# Mutating a minibinder against a DUF3846 domain-containing protein

The target was a DUF3846 domain-containing protein from Bacillota.

Target sequence: MKCLLIRPGQQPEEAVISDDLQSIQRFLGGPVEAIPFSLDWAAILSNANGPFHEEAEPNRVHKGEMIYGPFLVVGAARTRYKSLNAEQMERYKDMFRLDGDGE

Starting binder sequence: DARIVIRPIRRAIRFLEEEKDNIESVYYLAEFYYEEAKKLLSVPSVDQDAIRRFIAILRTFLSRPTDDPEIARRNLEDLKRKLRDLVEELEQ

Computed backbone of the complex, before any changes:
């Protein structure tokens, strides 16, 4: 599925990953924690153990919560994750863009 | 691990309170967390009974769709109360 990958300190990157839950868990390094975007059927996917991991690196703040480590932004249609459409891709790139090219 | 279950429940309570005056948003959030909770059943390290309680509470709310703001508010208060009670049980 076509998604965004957001690593600490880096600009959002387009990525293609497998859409099955076990592959996503292996990629994130732990159980998936999903945080919804209002009425957009899209979600942040992060490692649920990230806040408790001793090497957890703060990444971005979303709705007053710090997200630790790398996270994904994916489409979240009912029972499964799916590709972001083009409008969603641009929206979430803009949302998580770091100011300046190197800050 | 009870912490993996408690965090999404606490987040759901907070998001539901933030959207409490928007019927569409609260039903969207409930459906979102219902689907996410079902995915956690496949995770071996998760407290299965806690997840099933979370699912059941969300299913009850989702079984009562409405366009009436007073009914929606009552249904939402019931949902939030049950979720808070579940969190309290899990933290003991």
């Amino acid at each position: 599925m076509k998604c965004l990958l957001i690593r600490p300190g880096q600009q959002p990157e387009e990525a293609v990953i497998s859409d099955d839950l076990q592959s996503i868990q292996r990629f994130l390094g732990g159980p998936v924690e999903a945080i919804p975007f209002s009425l957009d059927w899209a979600a942040i996917l992060s490692n649920a153990n990230g806040p408790f991991h001793e090497e957890a690196e703060p990444n971005r703040v979303h709705k007053g919560e710090m997200i630790y480590g790398p996270f994904l932004v994916v489409g979240a249609a009912r029972t499964r994750y799916k590709s972001l459409n083009a409008e969603q891709m641009e929206r979430y790139k803009d949302m998580f863009r770091l100011d300046g090219d190197g800050e | 691990d009870a912490r993996i279950v408690i965090r999404p429940i606490r987040r759901a309570i907070r998001f539901l309170e933030e959207e409490k005056d928007n019927i569409e948003s609260v039903y969207y959030l409930a459906e979102f967390y219902y689907e996410e909770a079902k995915k956690l059943l496949s995770v071996p390290s998760v407290d299965q009974d806690a997840i099933r309680r979370f699912i059941a509470i969300l299913r009850t709310f989702l079984s009562r769709p409405t366009d009436d703001p007073e009914i929606a508010r009552r249904n939402l208060e019931d949902l939030k109360r049950k979720l808070r009670d579940l969190v309290e049980e899990l933290e003991q």

All structures and binding effects described here are computed predictions, not experimental results.

## The two binding helices

The first mutant combined I4L, F32W, Y33F and E36Q. It was expected to bind far more weakly than its parent (the best design so far, here the starting binder), and it had no reliable binding pose. In the parent, binder Ile4 touched target Pro31 and Tyr33 touched Pro36. Binder Phe32 lay against target Ala34, Ile35, Pro36 and Ala43, while Glu36 hydrogen-bonded to Tyr81. Tryptophan may have been too bulky at position 32, but no mutation could be blamed individually.

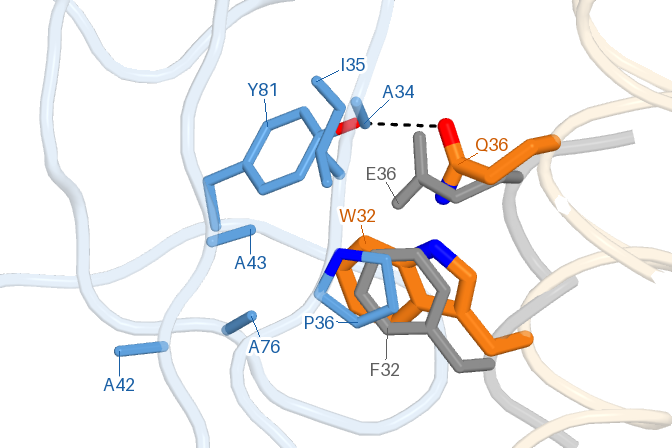
F32W and E36Q near target Ala34, Ile35, Pro36 and Tyr81, with old side chains gray, new ones orange and target residues blue. Here and below, any dashes link polar atoms that lie close in one sampled model; a bond that most other predictions lack is treated as absent in the text.

R11D, R14D, Y28L and Y33L together cut predicted affinity sharply, again leaving the pose uncertain. On the binder's first helix, Arg11 had formed salt bridges with target Glu33 and Glu65, and Arg14 with Glu65, so the aspartates probably introduced repulsion. On the second helix, leucine could not reproduce the hydrogen bonds from Tyr28 to the backbone of target Phe37 and Trp41.

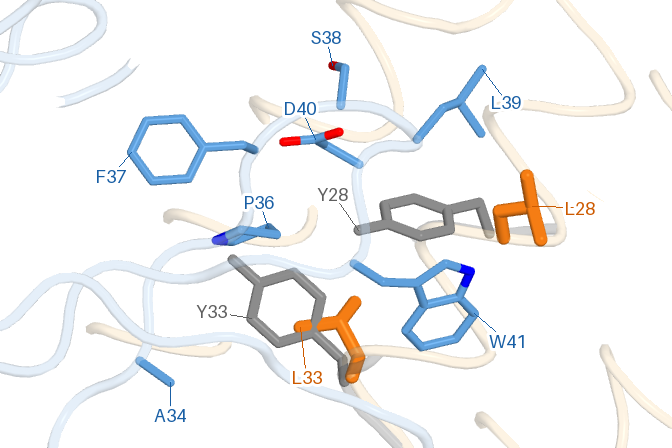
Y28L and Y33L, overlaid on the parent's pose, near target Pro36, Phe37, Leu39 and Trp41.

A mutant carrying I4L, R14M, E36Y and L40F was expected to have reduced affinity. Binder Met14 lost the arginine's links to target Lys63 and Glu65, and Tyr36 rested on Glu33 and Ala34 without the hydrogen bond to Tyr81. Binder Leu4 touched target Ala48 instead of Pro31, and Phe40 only grazed the surface. A new salt bridge from binder Glu18 to target Lys63 apparently did not compensate.

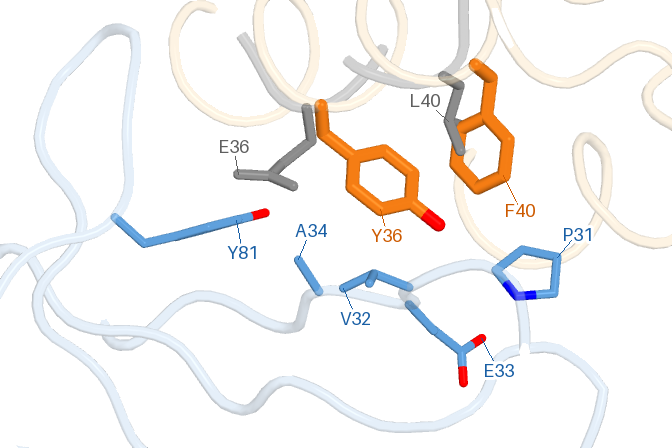
E36Y and L40F beside target Val32, Glu33, Ala34 and Tyr81.

With R11S, E19A, Y33D and E36D, predicted affinity fell steeply and no dependable pose emerged. Binder Glu19 had scarcely reached the target, but the other mutations removed the Arg11 salt bridges, replaced the ring on target Pro36 with a charge, and shortened the side chain that reached Tyr81. Their effects could not be separated.

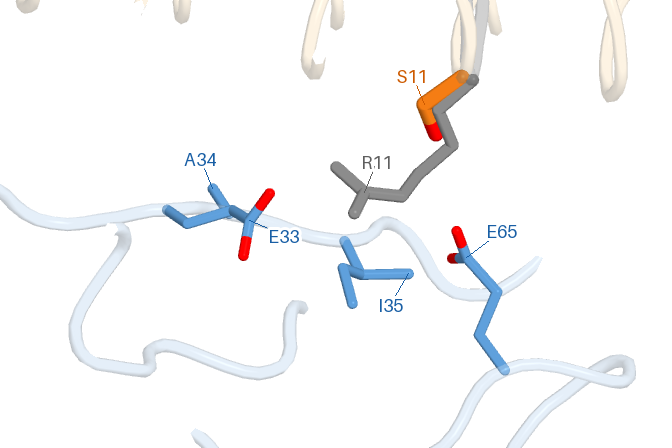
R11S, overlaid on the parent's pose, near target Glu33, Ile35 and Glu65.

The single mutation K39R was expected to reduce affinity. Like the lysine, binder Arg39 lay against target Tyr81, and it added a hydrogen bond to the backbone of Ala77. These contacts did not explain the decline, but they showed that an extra hydrogen bond need not improve a design.

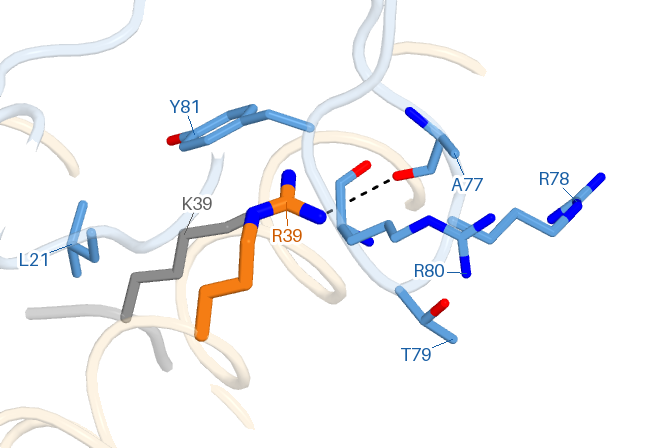
K39R beside target Ala77 and Tyr81.

Combining R11P, E19R, Y28H and E36P gave a large predicted loss of affinity, with no credible pose. Both prolines fell within binder helices, where their missing amide hydrogen may have disrupted the fold. Histidine was also shorter than binder Tyr28, which had reached the backbone of target Phe37 and Trp41.

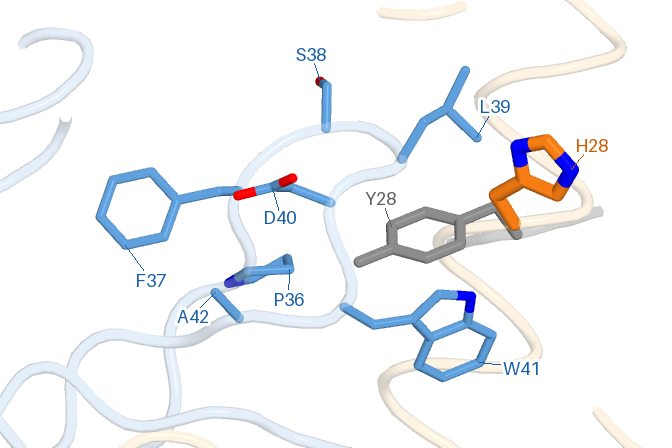
Y28H, overlaid on the parent's pose, near target Phe37, Ser38, Leu39 and Trp41.

## The Pro36 surface and its polar border

F32Y alone was expected to reduce affinity greatly. Binder Tyr32 still touched target Pro36 and Ala43 but lost the phenylalanine's contacts with Ala34 and Ile35. Since the only addition was a hydroxyl, this nonpolar site probably had neither room nor a hydrogen-bonding partner for it.

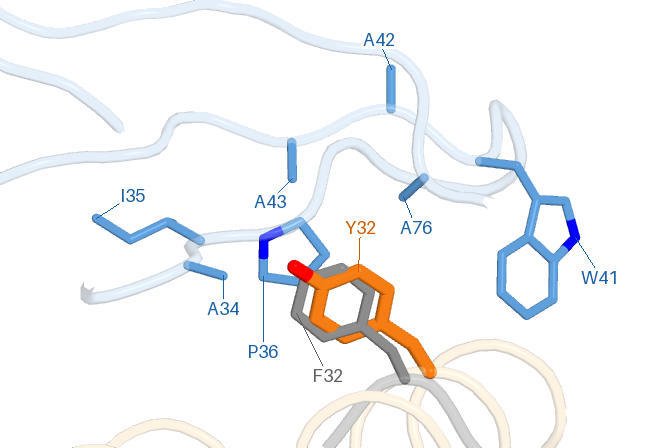
F32Y among target Ala34, Ile35, Pro36 and Ala43.

For R11E, the prediction was much weaker binding and no settled pose. Glutamate reversed the charge of binder Arg11, which had paired with target Glu33 and Glu65. Either the lost attraction or new repulsion could have been responsible, and this mutant did not distinguish them.

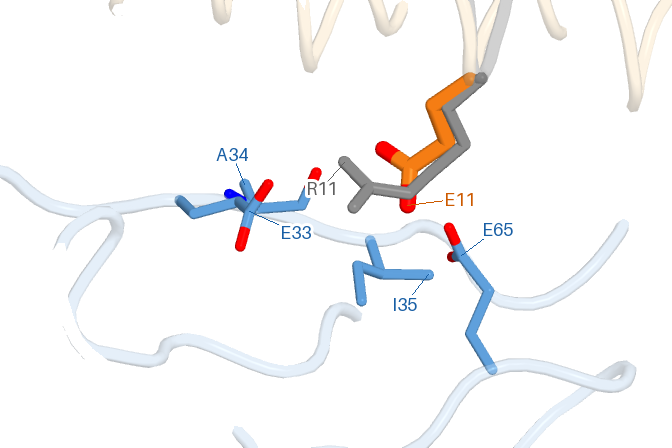
R11E, overlaid on the parent's pose, near target Glu33 and Glu65.

S25A was expected to enhance affinity, and this mutant became the parent. Binder Ser25 had only brushed target Leu39, whereas alanine packed against it. A small nonpolar side chain plausibly suited the leucine better, and alanine also favors helices. Elsewhere, binder Leu29 gained contact with target Pro36, and Glu18 formed a salt bridge with Lys63.

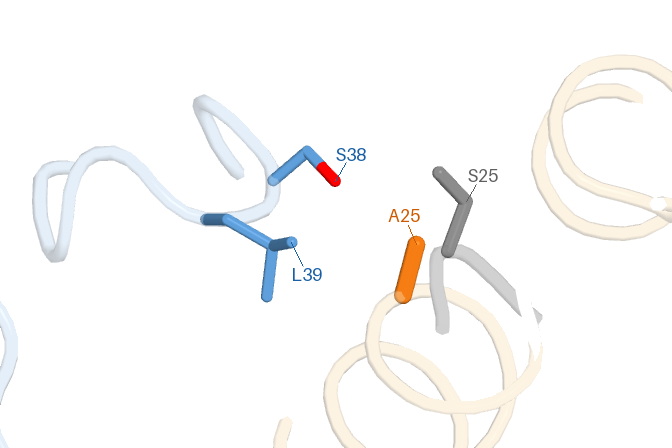
S25A beside target Ser38 and Leu39.

When F32Y was made in the Ala25 parent, predicted affinity again dropped sharply. Binder Tyr32 once more lacked contact with target Ala34 and Ile35, and packing on target Thr79, Leu21 and Pro31 was lost elsewhere. Gains that included backbone hydrogen bonds from binder Tyr28 did not offset this. The same result in both backgrounds supported a close fit around Phe32.

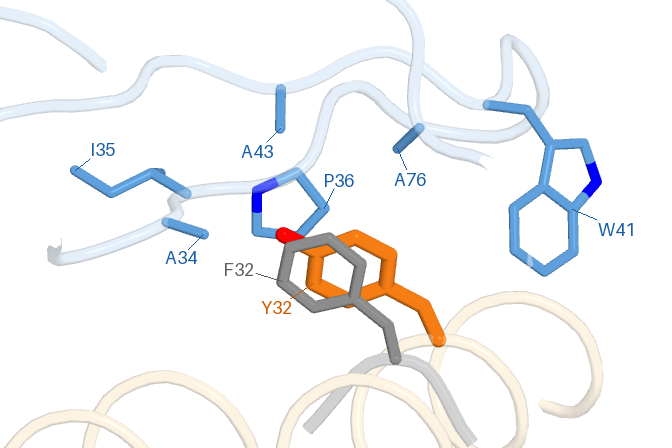
F32Y in the Ala25 background, near target Ala34, Ile35, Pro36 and Ala43.

The combination of R3E, A25F, Y33V and L40Y was expected to weaken binding severely. Binder Phe25 reached target Ser38 and Leu39, but Glu24 and Tyr28 lost their hold on Leu39, suggesting that the large ring displaced its neighbors. Binder Val33 no longer reached target Pro36. Binder Glu3 stayed on target Phe52 and Tyr40 gained a hydrogen bond to the Val32 backbone, apparently to little benefit.

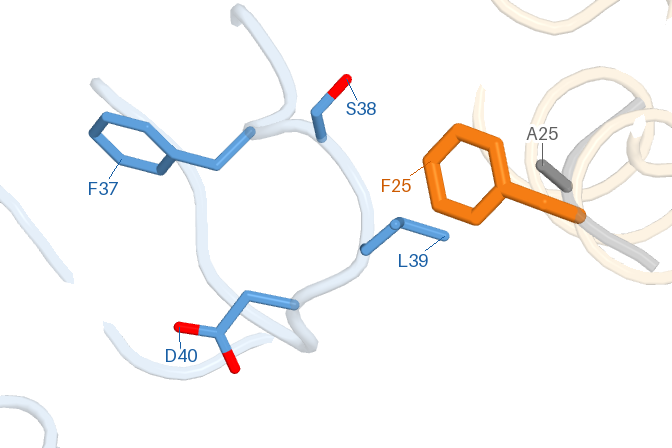
A25F beside target Ser38 and Leu39.

R11S, R14Q, E31D and I51L together were expected to enhance affinity, and all were carried into the new parent. Binder Ser11 and Gln14 gave up the arginines' salt bridges, Gln14 merely grazing target Lys63. Binder Asp31 kept the glutamate's salt bridge to target Arg78, position 51 remained without steady target contact, and Tyr28 regained its hydrogen bond to the Trp41 backbone.

The contacts did not clearly explain the gain, and no single mutation could take the credit. Arg11 was nevertheless dispensable in this background. That suggested R11E had suffered from repulsion, and that the earlier mutant containing R11S had probably been harmed by its other mutations.

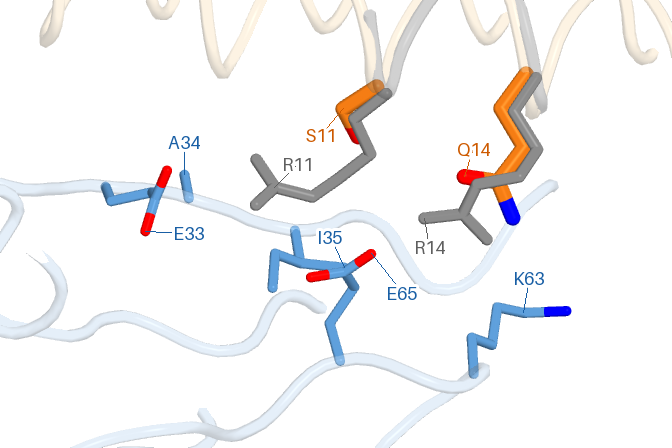
R11S and R14Q near target Glu33, Lys63 and Glu65.

## The flanks, from Tyr81 to Lys63

Introducing F32L, E35D, E36R and S42I lowered predicted affinity drastically and left no trustworthy pose. Leucine removed the ring of binder Phe32, aspartate shortened the side chain lying on target Arg78 and Thr79, and arginine replaced the glutamate bonded to target Tyr81. Binder Ser42 had hardly touched target Leu21, so the other mutations were likelier causes.

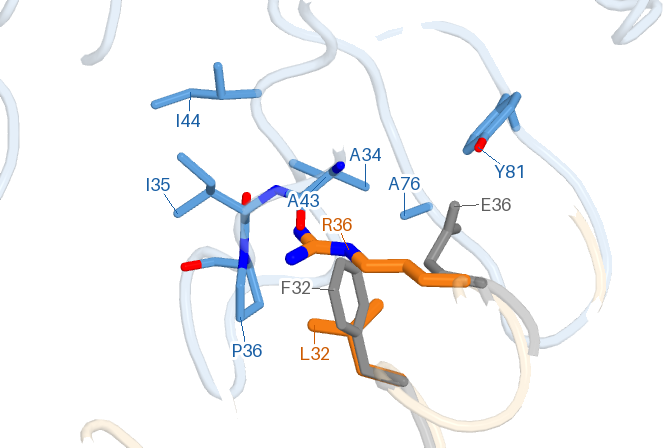
F32L and E36R, overlaid on the parent's pose, near target Ala34, Pro36, Ala43 and Tyr81.

The mutant with I4V, E24R, L29V and E35Q was also expected to bind much more weakly, and its pose was unresolved. Binder Ile4 had made only glancing contacts in this parent. Binder Glu24, Leu29 and Glu35, however, had rested on target Leu39, Pro36 and Arg78, respectively. Shortening Leu29 and removing the negative charge beside Arg78 may both have contributed.

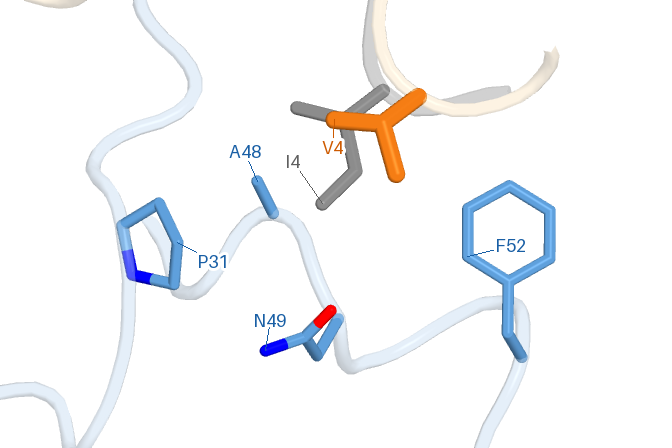
I4V, overlaid on the parent's pose, near target Ala48, Asn49 and Phe52.

D31W by itself brought a large predicted fall in affinity, without a reliable pose. Both glutamate and aspartate at this binder position had formed a salt bridge with target Arg78. Tryptophan removed that charge and added considerable bulk, either of which could have caused the loss.

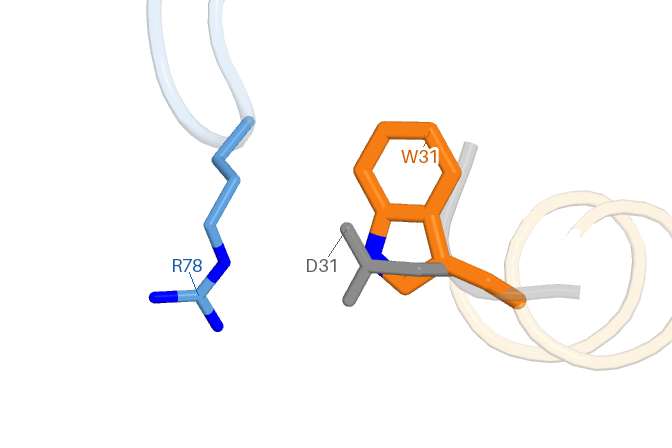
D31W, overlaid on the parent's pose, beside target Arg78.

Together, R3I, F15Y, E24L and K39I were expected to reduce affinity greatly, and no convincing pose was found. Binder Phe15 had packed against target Ile35, Pro36 and Lys63, where a hydroxyl may have fitted poorly. The other mutations replaced long, charged side chains lying on target Phe52, Leu39, Leu21 and Tyr81. Making this set more hydrophobic did not help.

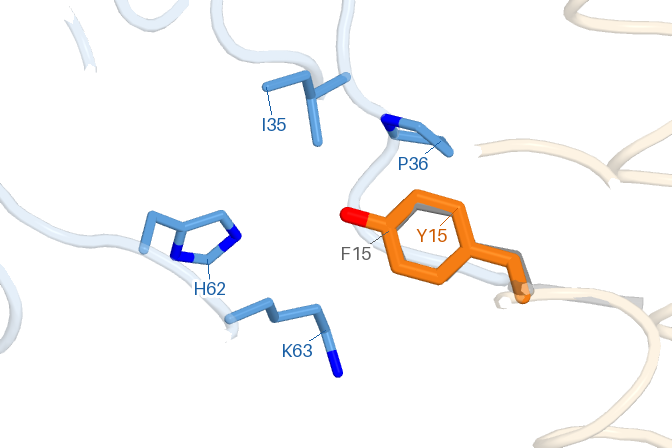
F15Y, overlaid on the parent's pose, near target Ile35, Pro36 and Lys63.

## What the target favors

The best design carried R11S, R14Q, S25A, E31D and I51L. Its interface was modelled with confidence, and its predicted affinity was far higher than that of the starting binder.

Final binder sequence: DARIVIRPIRSAIQFLEEEKDNIEAVYYLADFYYEEAKKLLSVPSVDQDALRRFIAILRTFLSRPTDDPEIARRNLEDLKRKLRDLVEELEQ

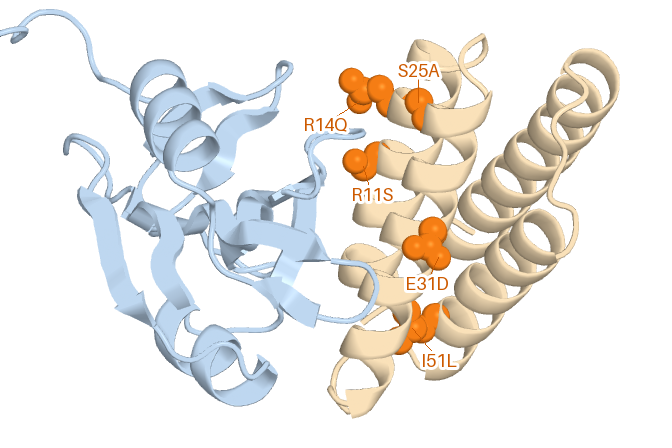
The final complex, with the target pale blue, the binder pale orange and side chains that differ from the start shown as orange spheres.

The predictions favored nonpolar packing around target Pro36, supplied by binder Phe15, Leu29, Phe32 and Tyr33. Phe32 had the clearest support, since adding a hydroxyl was costly in both backgrounds tested. Beside target Leu39, they favored a small alanine at binder position 25, with Glu24 alongside and Tyr28 reaching the backbone of target Phe37 and Trp41.

Around this center, the preferred designs placed an acidic residue at binder position 31 against target Arg78, and lysine rather than arginine at position 39 against Tyr81. They also kept binder Glu35 on target Arg78 and Thr79, Glu36 bonded to Tyr81, Arg7 paired with Glu33 and Glu18 with Lys63, although none of these was tested alone. Neutral polar residues were acceptable at binder positions 11 and 14.

The predictions argued most directly against glutamate at binder position 11, tryptophan at 31 and tyrosine at 32. Less certainly, because the evidence came from combined mutations, they disfavored bulk at position 25, smaller side chains at 28, 29 and 33, and proline within the binding helices.